# Tuning an antibody Fv against the RNA polymerase omega subunit

An arginine in a target loop lay at the centre of this site, surrounded by side chains from both antibody chains. The target was the omega subunit of DNA-directed RNA polymerase from Lentisphaerota. All structures and binding effects here were predicted by a model, and none should be taken as an experimental result.

Target sequence: MNNSYLERAKQNIPDPQILSVVAAKRAKQLAAGGRPMVKCDSENLLDIALLEIAEGLLSYEFPDENETSAPAEEETAAEEE

Starting Fv: VH: DVQLVESGGGLVQPGGSRKLSCAASGFSVSDDDMHWVRQAPEKGLEWVAYIIKDFNTRYYADTVKGRFTISRDNPKNTLFLQMTSLRSEDTAMYYCARELFFEDEGIRNLDVWGAGTTVTVSS VL: DIQLTQSPASLAVSLGQRVTISCRASESVASSGNNYVQWYQQKPGQPPKLLIYAASKLESGVPARFSGSGSGTDFSLNIHPVEEDDIAMYFCQQDYMSPLTFGGGTKLEIK

Structure prediction before any mutation:
Amino acid sequence: MNNSYLERAKQNIPDPQILSVVAAKRAKQLAAGGRPMVKCDSENLLDIALLEIAEGLLSYEFPDENETSAPAEEETAAEEE
Amino acid sequence: DVQLVESGGGLVQPGGSRKLSCAASGFSVSDDDMHWVRQAPEKGLEWVAYIIKDFNTRYYADTVKGRFTISRDNPKNTLFLQMTSLRSEDTAMYYCARELFFEDEGIRNLDVWGAGTTVTVSS
Amino acid sequence: DIQLTQSPASLAVSLGQRVTISCRASESVASSGNNYVQWYQQKPGQPPKLLIYAASKLESGVPARFSGSGSGTDFSLNIHPVEEDDIAMYFCQQDYMSPLTFGGGTKLEIK
Repeated sequence: MNNSYLERAKQNIPDPQILSVVAAKRAKQLAAGGRPMVKCDSENLLDIALLEIAEGLLSYEFPDENETSAPAEEETAAEEE
Repeated sequence: DVQLVESGGGLVQPGGSRKLSCAASGFSVSDDDMHWVRQAPEKGLEWVAYIIKDFNTRYYADTVKGRFTISRDNPKNTLFLQMTSLRSEDTAMYYCARELFFEDEGIRNLDVWGAGTTVTVSS
Repeated sequence: DIQLTQSPASLAVSLGQRVTISCRASESVASSGNNYVQWYQQKPGQPPKLLIYAASKLESGVPARFSGSGSGTDFSLNIHPVEEDDIAMYFCQQDYMSPLTFGGGTKLEIK
């Protein structure tokens, strides 16, 4: 694991649990034949994933179980239509 | 059998918003990476965005980053492109496309395209 | 980003002749024996149609008179013999690395 990439990646995803999950999932995508978004000297898929995070290239989302859907306050929802 | 149908295009003023839809049939949008590609009048093809299956990681061209959002609704089998802060340079035919992936060989291509929907940004 | 340069921008040939369209990448699009270049045909008023993938593999349903070749940075689409149905724009595309990029296109006309 490249420590330089890890330290840079922490600047973009400071929570180590979230960082670990994102990096592992991206490395799995790369292993399945996903296309890299960076040039990397290492062939280690985790290093490639960490560099992608460090470059700010990964967009991640988790299921939004905590989204408030208060009735009548249809604010962000574009109003259920 | 496999088909993609775009909709939601039209005339919009600069700074406006528009949400494009791409209805899929013959496969599930959750099973494959999905793309948006656009073509300005009398111009070449420009890749816009994709969303990765399983992980829903999203990647955007620099020209649209921060203004466009790709998403999908798996129960409705539909891909979306939410466009905001539209500019005249965004005037184009917008296609959705499916990525076919050969896992054994690690080879990818855009094998199915819709007919497109036109967005025109003009005052 | 990997830039793709196509040439020529346009050409006109007689029926039955051979056409070669060139695509050059600004950096290698090859890895592990694969060349990540596709060729698309686009007829007027239609979406692009995949012809060739992985530089040289013919998509199902595409006539054998289409072929692709090349490796690394230099790729070619060959059409022989050219038929009336081949009047179209032709685009190369790389998906070696994001963002995906396309060549500028080549317009083929029949004399």

H: and L: mark the binder's heavy and light chains, and target residues have no prefix. Numbering is sequential along each chain.

Initially, that arginine, R35, formed salt bridges with H:E99 and L:D95. CDR-L3 ran along R35 to K39, CDR-H3 covered A32 and G33, and H:F55 in CDR-H2 leaned on helical K25 and Q29. Each step was compared with the parent sequence, meaning the best design so far.

## Step 1: H:F55 to W, H:F101 to M, H:R108 to G

Changing F to W at position H:55, F to M at H:101 and R to G at H:108 gave a poorer predicted binder. In the parent's CDR-H3, H:F101 covered A32 and G33, while H:R108 hydrogen-bonded to the G33 backbone. Glycine could not supply that side-chain bond, but the variant had no reliable pose, so the cause stayed open.

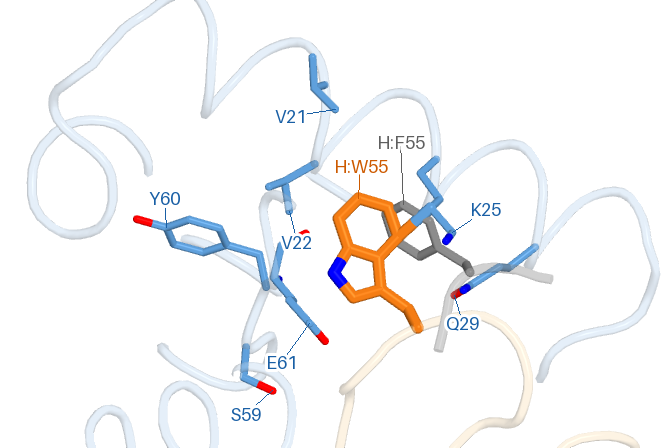
H:F55 (gray) changed to W (orange), with target residues including K25 and Q29 in blue. Throughout, dashed lines are the polar contacts of just the one model drawn; the discussion ignores those that don't recur across predictions.

## Step 2: H:Y50 to L, H:E99 to Y, L:S98 to E

Together, Y to L at position H:50, E to Y at H:99 and S to E at L:98 were predicted to diminish binding. H:Y50 in CDR-H2 had only grazed the target, whereas L:S98 fitted against R35 and M37. The complex became uncertain, possibly because tyrosine removed a charge partner of R35 or glutamate crowded the serine's space.

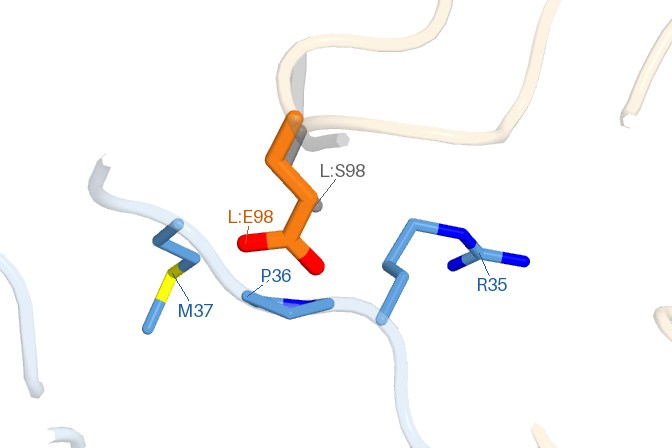
L:S98 to E beside R35, P36 and M37, with the variant laid onto the earlier pose.

## Step 3: H:I52 to M, L:Y96 to S

A far better predicted binder came from I to M at position H:52 with Y to S at L:96. Before and after, H:52 in CDR-H2 only brushed R26 and Q29, as L:96 in CDR-L3 did R35 and P36.

The differences appeared nearby. H:F55 gained packing on V22 and L58, and L:S98 gained a hydrogen bond to R35, while L:D95 lost its backbone bond to it. Either change, or both, may have helped the loops settle. This became the parent sequence.

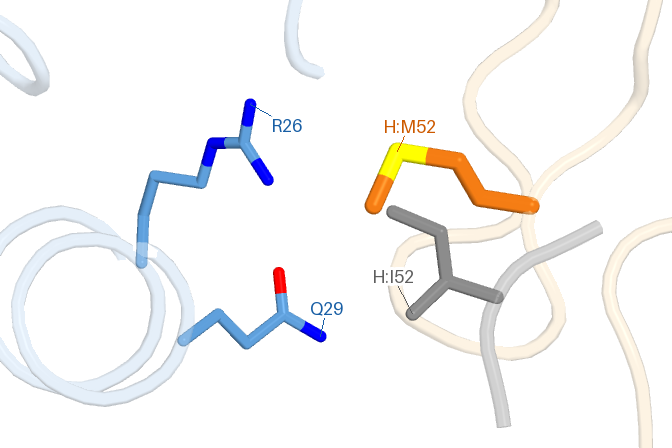
H:I52 to M near R26 and Q29.

## Step 4: H:D54 to W, H:N56 to Q, H:T57 to I

In CDR-H2, D to W at position H:54, N to Q at H:56 and T to I at H:57 were predicted to diminish binding sharply. H:D54 had paired with K25 and hydrogen-bonded to Q29, but tryptophan found no lasting contact. In a shifted pose, H:Q56 reached E61 and H:57 moved from M37 to L58. H:F55 lost V22, R26 and L58, which probably outweighed those gains.

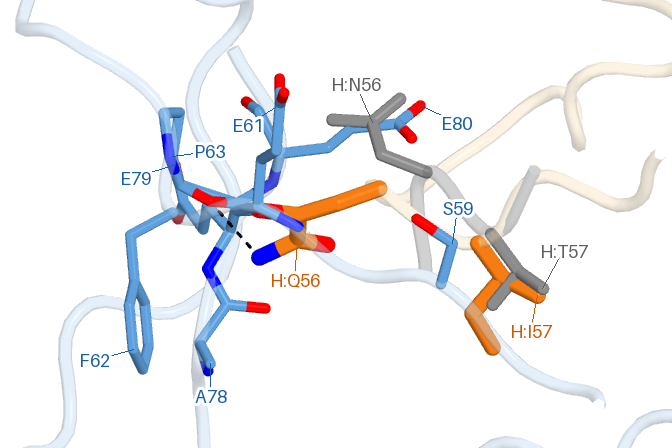
H:N56 to Q and H:T57 to I near S59 and E61, with the old binder laid onto the new pose.

## Step 5: H:D54 to E

D to E at position H:54 left predicted binding about the same. The longer acid lost the K25 salt bridge and merely skimmed Q29, suggesting that aspartate's polar contacts were dispensable. The parent sequence stayed.

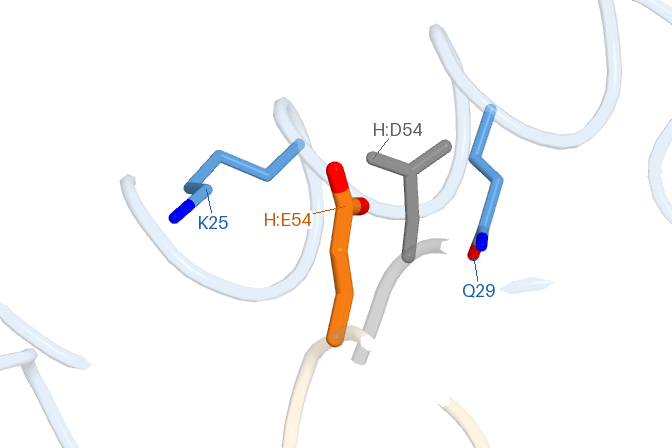
H:D54 to E beside K25 and Q29.

## Step 6: H:D54 to R

With D to R at position H:54, the design was a far poorer predicted binder. Arginine gave up K25 and Q29 and just brushed A32. The pose shifted, bringing other CDR-H2 residues onto Q29 and R26 but pulling H:F55 off V22, R26 and L58. Since glutamate had lost the salt bridge harmlessly, the likelier problem was bulk or positive charge near K25 and R26.

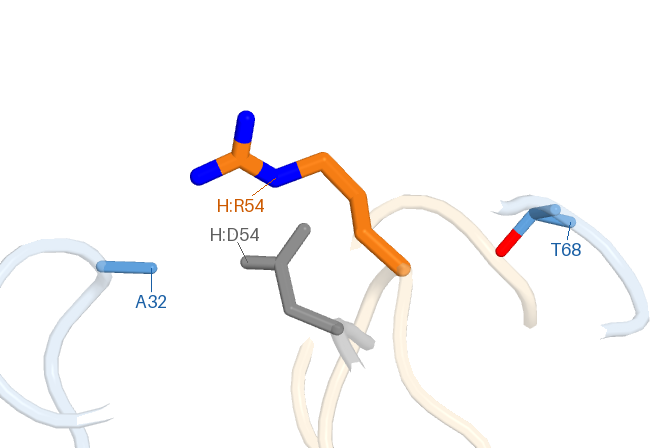
H:D54 to R with A32 and T68, the old binder laid onto the new pose.

## Step 7: L:S96 to I, L:L100 to Y

S to I at position L:96 and L to Y at L:100, both in CDR-L3, were predicted to diminish binding greatly. L:L100 had rested against R35, with L:S96 at the fringe of the interface. Larger side chains may have crowded the arginine, though no dependable pose emerged to show it.

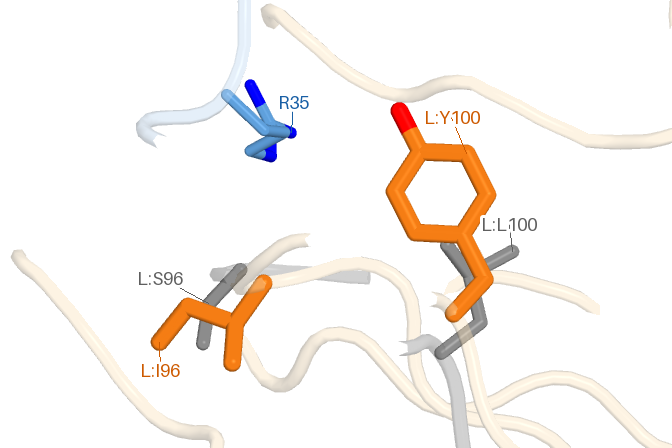
L:S96 to I and L:L100 to Y around R35.

## Step 8: H:D33 to G, L:L100 to R

Combining D to G at position H:33 with L to R at L:100 made a much poorer predicted binder. H:D33 in CDR-H1 had made only glancing contact with R35. Replacing the leucine that lay against R35 with another positive charge plausibly caused repulsion, but the variant could not be placed reliably and neither change was tested alone.

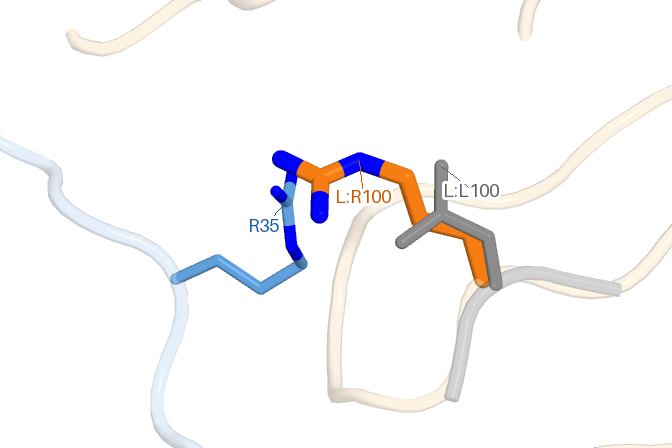
L:L100 to R beside R35, with the variant laid onto the earlier pose.

## Step 9: H:N56 to T, H:G106 to Q, H:R108 to E

N to T at position H:56, G to Q at H:106 and R to E at H:108 were predicted to diminish binding severely. H:R108 had sat close to the like-charged R35, yet it also packed against that residue and bonded to the G33 backbone. Losing that fit may have cost more than charge reversal offered. Glutamine might also have crowded A32 and G33, which H:G106 had grazed. The binding geometry was left unresolved.

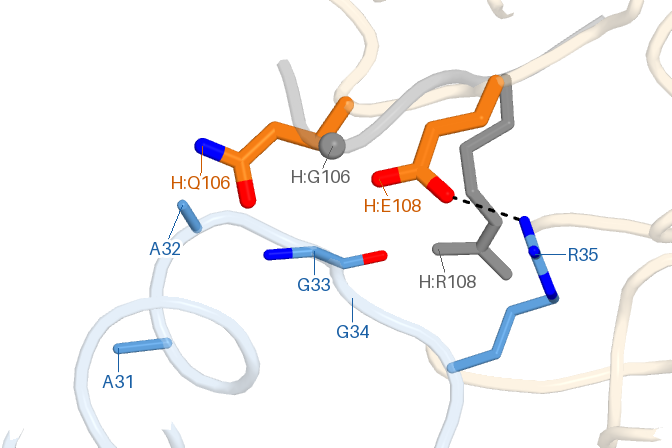
H:R108 to E and H:G106 to Q near A32, G33 and R35.

## Step 10: L:M97 to I

M to I at position L:97 was predicted to boost binding. Methionine in this CDR-L3 position had covered V38 and K39. Isoleucine kept both and added P36 as the pose shifted. Its compact, branched side chain probably suited the nonpolar proline and valine surface better than a flexible one did. The variant became the parent sequence.

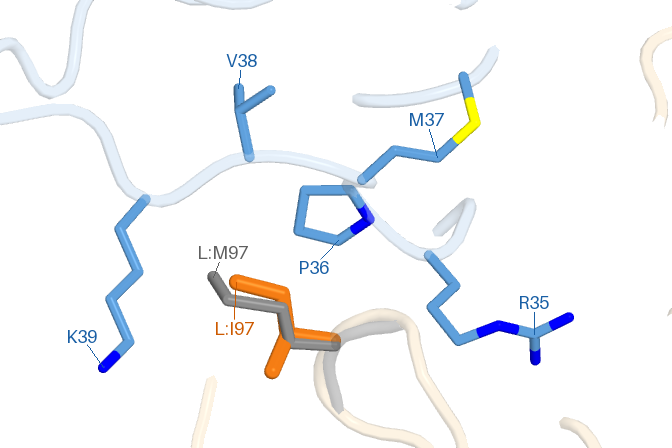
L:M97 to I near P36, V38 and K39, with the old binder laid onto the new pose.

## Step 11: H:D54 to E, H:T57 to S, L:S96 to K

Predicted binding held roughly steady after D to E at position H:54, T to S at H:57 and S to K at L:96. H:E54 kept the Q29 hydrogen bond without the K25 salt bridge. H:S57 still bonded to the L57 backbone but left M37, which H:Y50 picked up in a shifted pose. L:K96 remained peripheral. None of these changes was kept at this step.

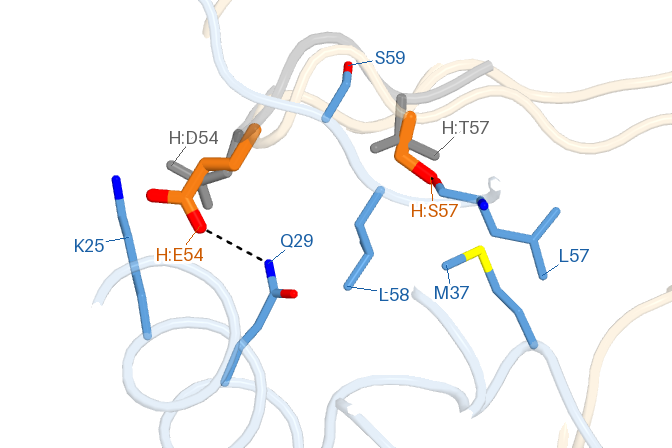
H:T57 to S and H:D54 to E near K25, Q29, M37 and L57.

## Step 12: H:F55 to L, L:I97 to V

F to L at position H:55 plus I to V at L:97 produced a far poorer predicted binder. Phenylalanine had spanned V22, K25, R26, Q29 and L58, whereas leucine reached only K25 and R26. Neighbouring bonds to K25 and L57 also disappeared, although H:R58 gained a salt bridge with E61. Valine kept P36 and V38, trading K39 for M37, so the missing aromatic ring seemed the likelier cause, though it was not isolated.

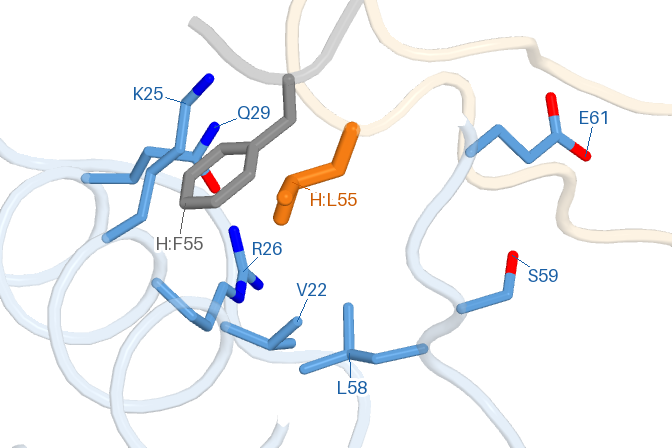
H:F55 to L among V22, K25, R26 and L58.

## Step 13: H:D54 to E

On the current parent sequence, D to E at position H:54 gave a comparable predicted binder. Contacts with K25 and Q29 became faint, and H:T57 lost its bond to L57. This again suggested that an acid here did not need exact pairing. Aspartate was retained.

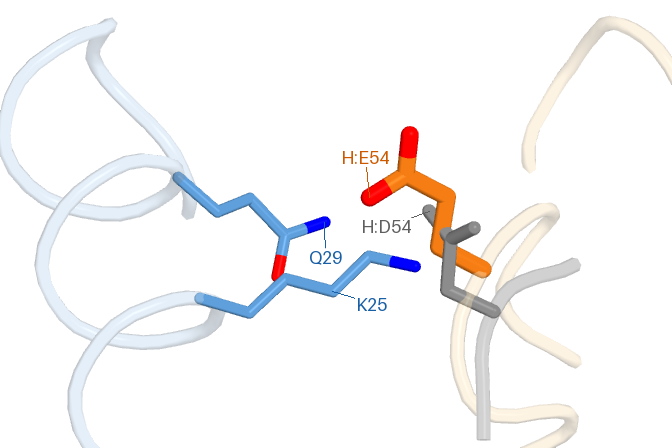
H:D54 to E with K25 and Q29.

## Step 14: H:T57 to S

Alone, T to S at position H:57 made little difference to predicted binding. Serine preserved the hydroxyl and the bond to the L57 backbone, and lay against L58 instead of M37. H:F55 lost its backbone bond to S59. Threonine's methyl group appeared optional, and the parent sequence stood.

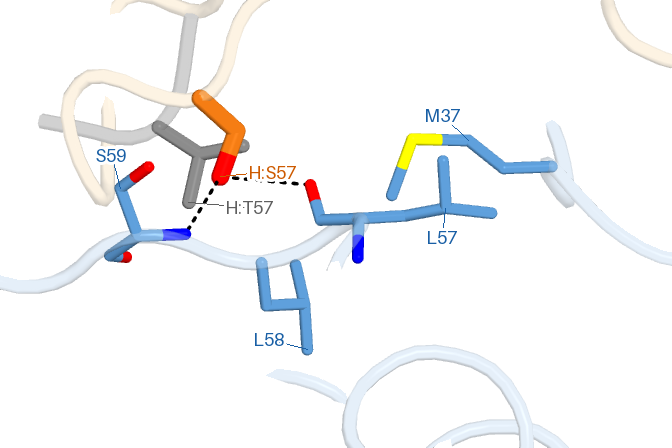
H:T57 to S beside M37, L57, L58 and S59.

## Step 15: H:D33 to V, H:F55 to W, H:F101 to L

D to V at position H:33, F to W at H:55 and F to L at H:101 were predicted to diminish binding. Tryptophan kept V22 and K25 but exchanged R26, Q29 and L58 for Y60, E61 and F62. The pose shifted, with H:D54 losing its salt bridge and H:T57 losing M37 and L57. H:L101 held G33 but not A32, and H:V33 made no stable contact. The larger ring may have displaced CDR-H2, although the other changes could have contributed.

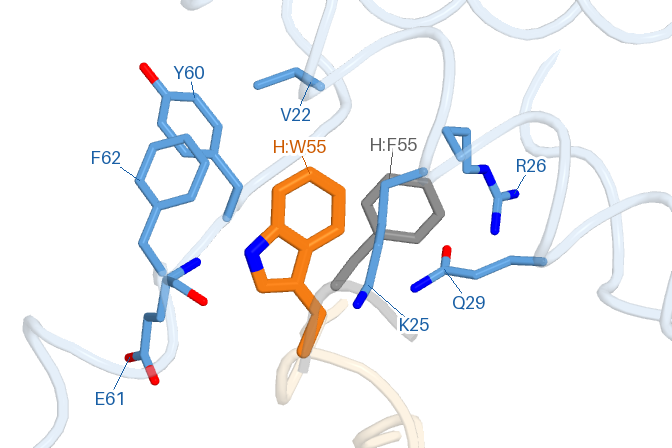
H:F55 to W near V22, K25, Y60 and F62.

## Step 16: H:E99 to L

The single change of E to L at position H:99 yielded a far poorer predicted binder. This CDR-H3 glutamate had formed a salt bridge with R35. Leucine still touched the arginine but could not balance its charge, and the Fv adopted a different pose. Nonpolar contact was apparently no substitute for an ion pair here.

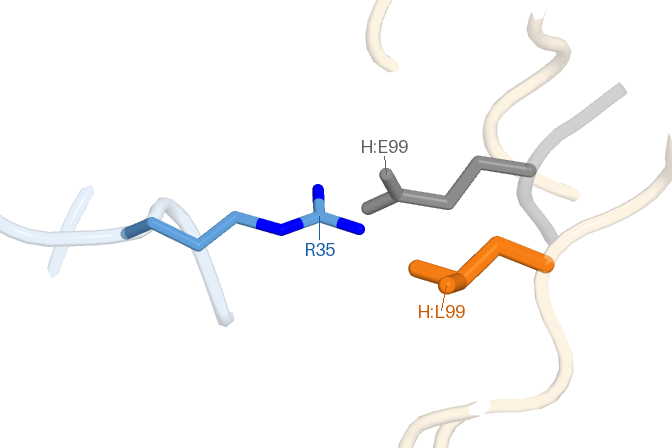
H:E99 to L beside R35.

## Step 17: H:T57 to S, H:N109 to Y, L:E59 to Q

T to S at position H:57, N to Y at H:109 and E to Q at L:59 were together predicted to boost binding, and all were kept. The pose shifted, and H:S57 held the L57 backbone while releasing M37. Neither H:109 in CDR-H3 nor L:59 in CDR-L2 made persistent target contact before or after. Serine alone had been neutral, and the contacts did not explain the gain.

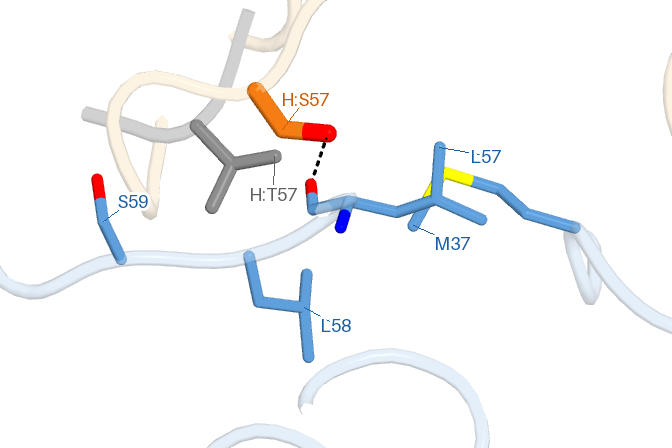
H:T57 to S with M37, L57, L58 and S59.

## The resulting design

The best design came from step 17: VH: DVQLVESGGGLVQPGGSRKLSCAASGFSVSDDDMHWVRQAPEKGLEWVAYIMKDFNSRYYADTVKGRFTISRDNPKNTLFLQMTSLRSEDTAMYYCARELFFEDEGIRYLDVWGAGTTVTVSS VL: DIQLTQSPASLAVSLGQRVTISCRASESVASSGNNYVQWYQQKPGQPPKLLIYAASKLQSGVPARFSGSGSGTDFSLNIHPVEEDDIAMYFCQQDSISPLTFGGGTKLEIK

It carried H:M52, H:S57, H:Y109, L:Q59, L:S96 and L:I97. It was a far better predicted binder than the starting Fv, with moderate confidence in the modelled interface.

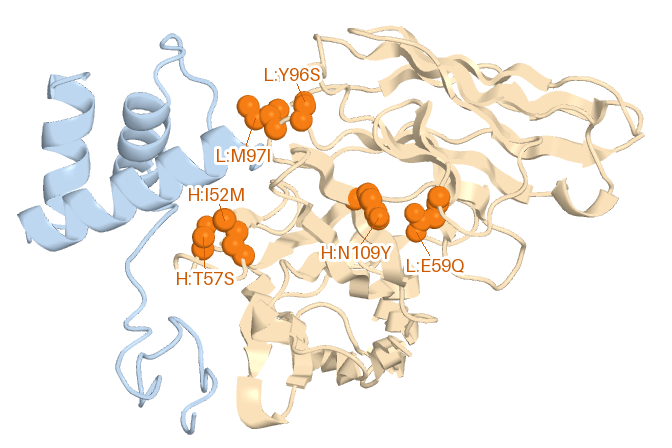
The whole final complex, with the target pale blue, the binder pale orange and side chains that differ from the start as orange spheres.

## What this target wanted from a binder

Around R35, the predictions favored acids at H:99 and L:95, leucine at L:100 and a small hydrogen-bonding residue at L:98. Of these, only H:E99 was tested alone. Nearby, branched, nonpolar L:I97 suited P36 and V38, while the best design retained aromatic H:F101 over A32 to G34, H:R108 bonded to G33, and L:E27 paired with K39.

In CDR-H2, they favored phenylalanine at H:55, seated between the target helix and L58, with either acid at H:54 and a small hydroxyl side chain at H:57. The large predicted gain from H:M52 with L:S96 suggested that positions at the rim also deserved attention.

The clearest things to avoid were leucine in place of the H:99 acid and arginine at H:54. Resizing H:F55, enlarging L:L100 and replacing H:F101 or H:R108 also accompanied poorer predicted binding, though only alongside other changes.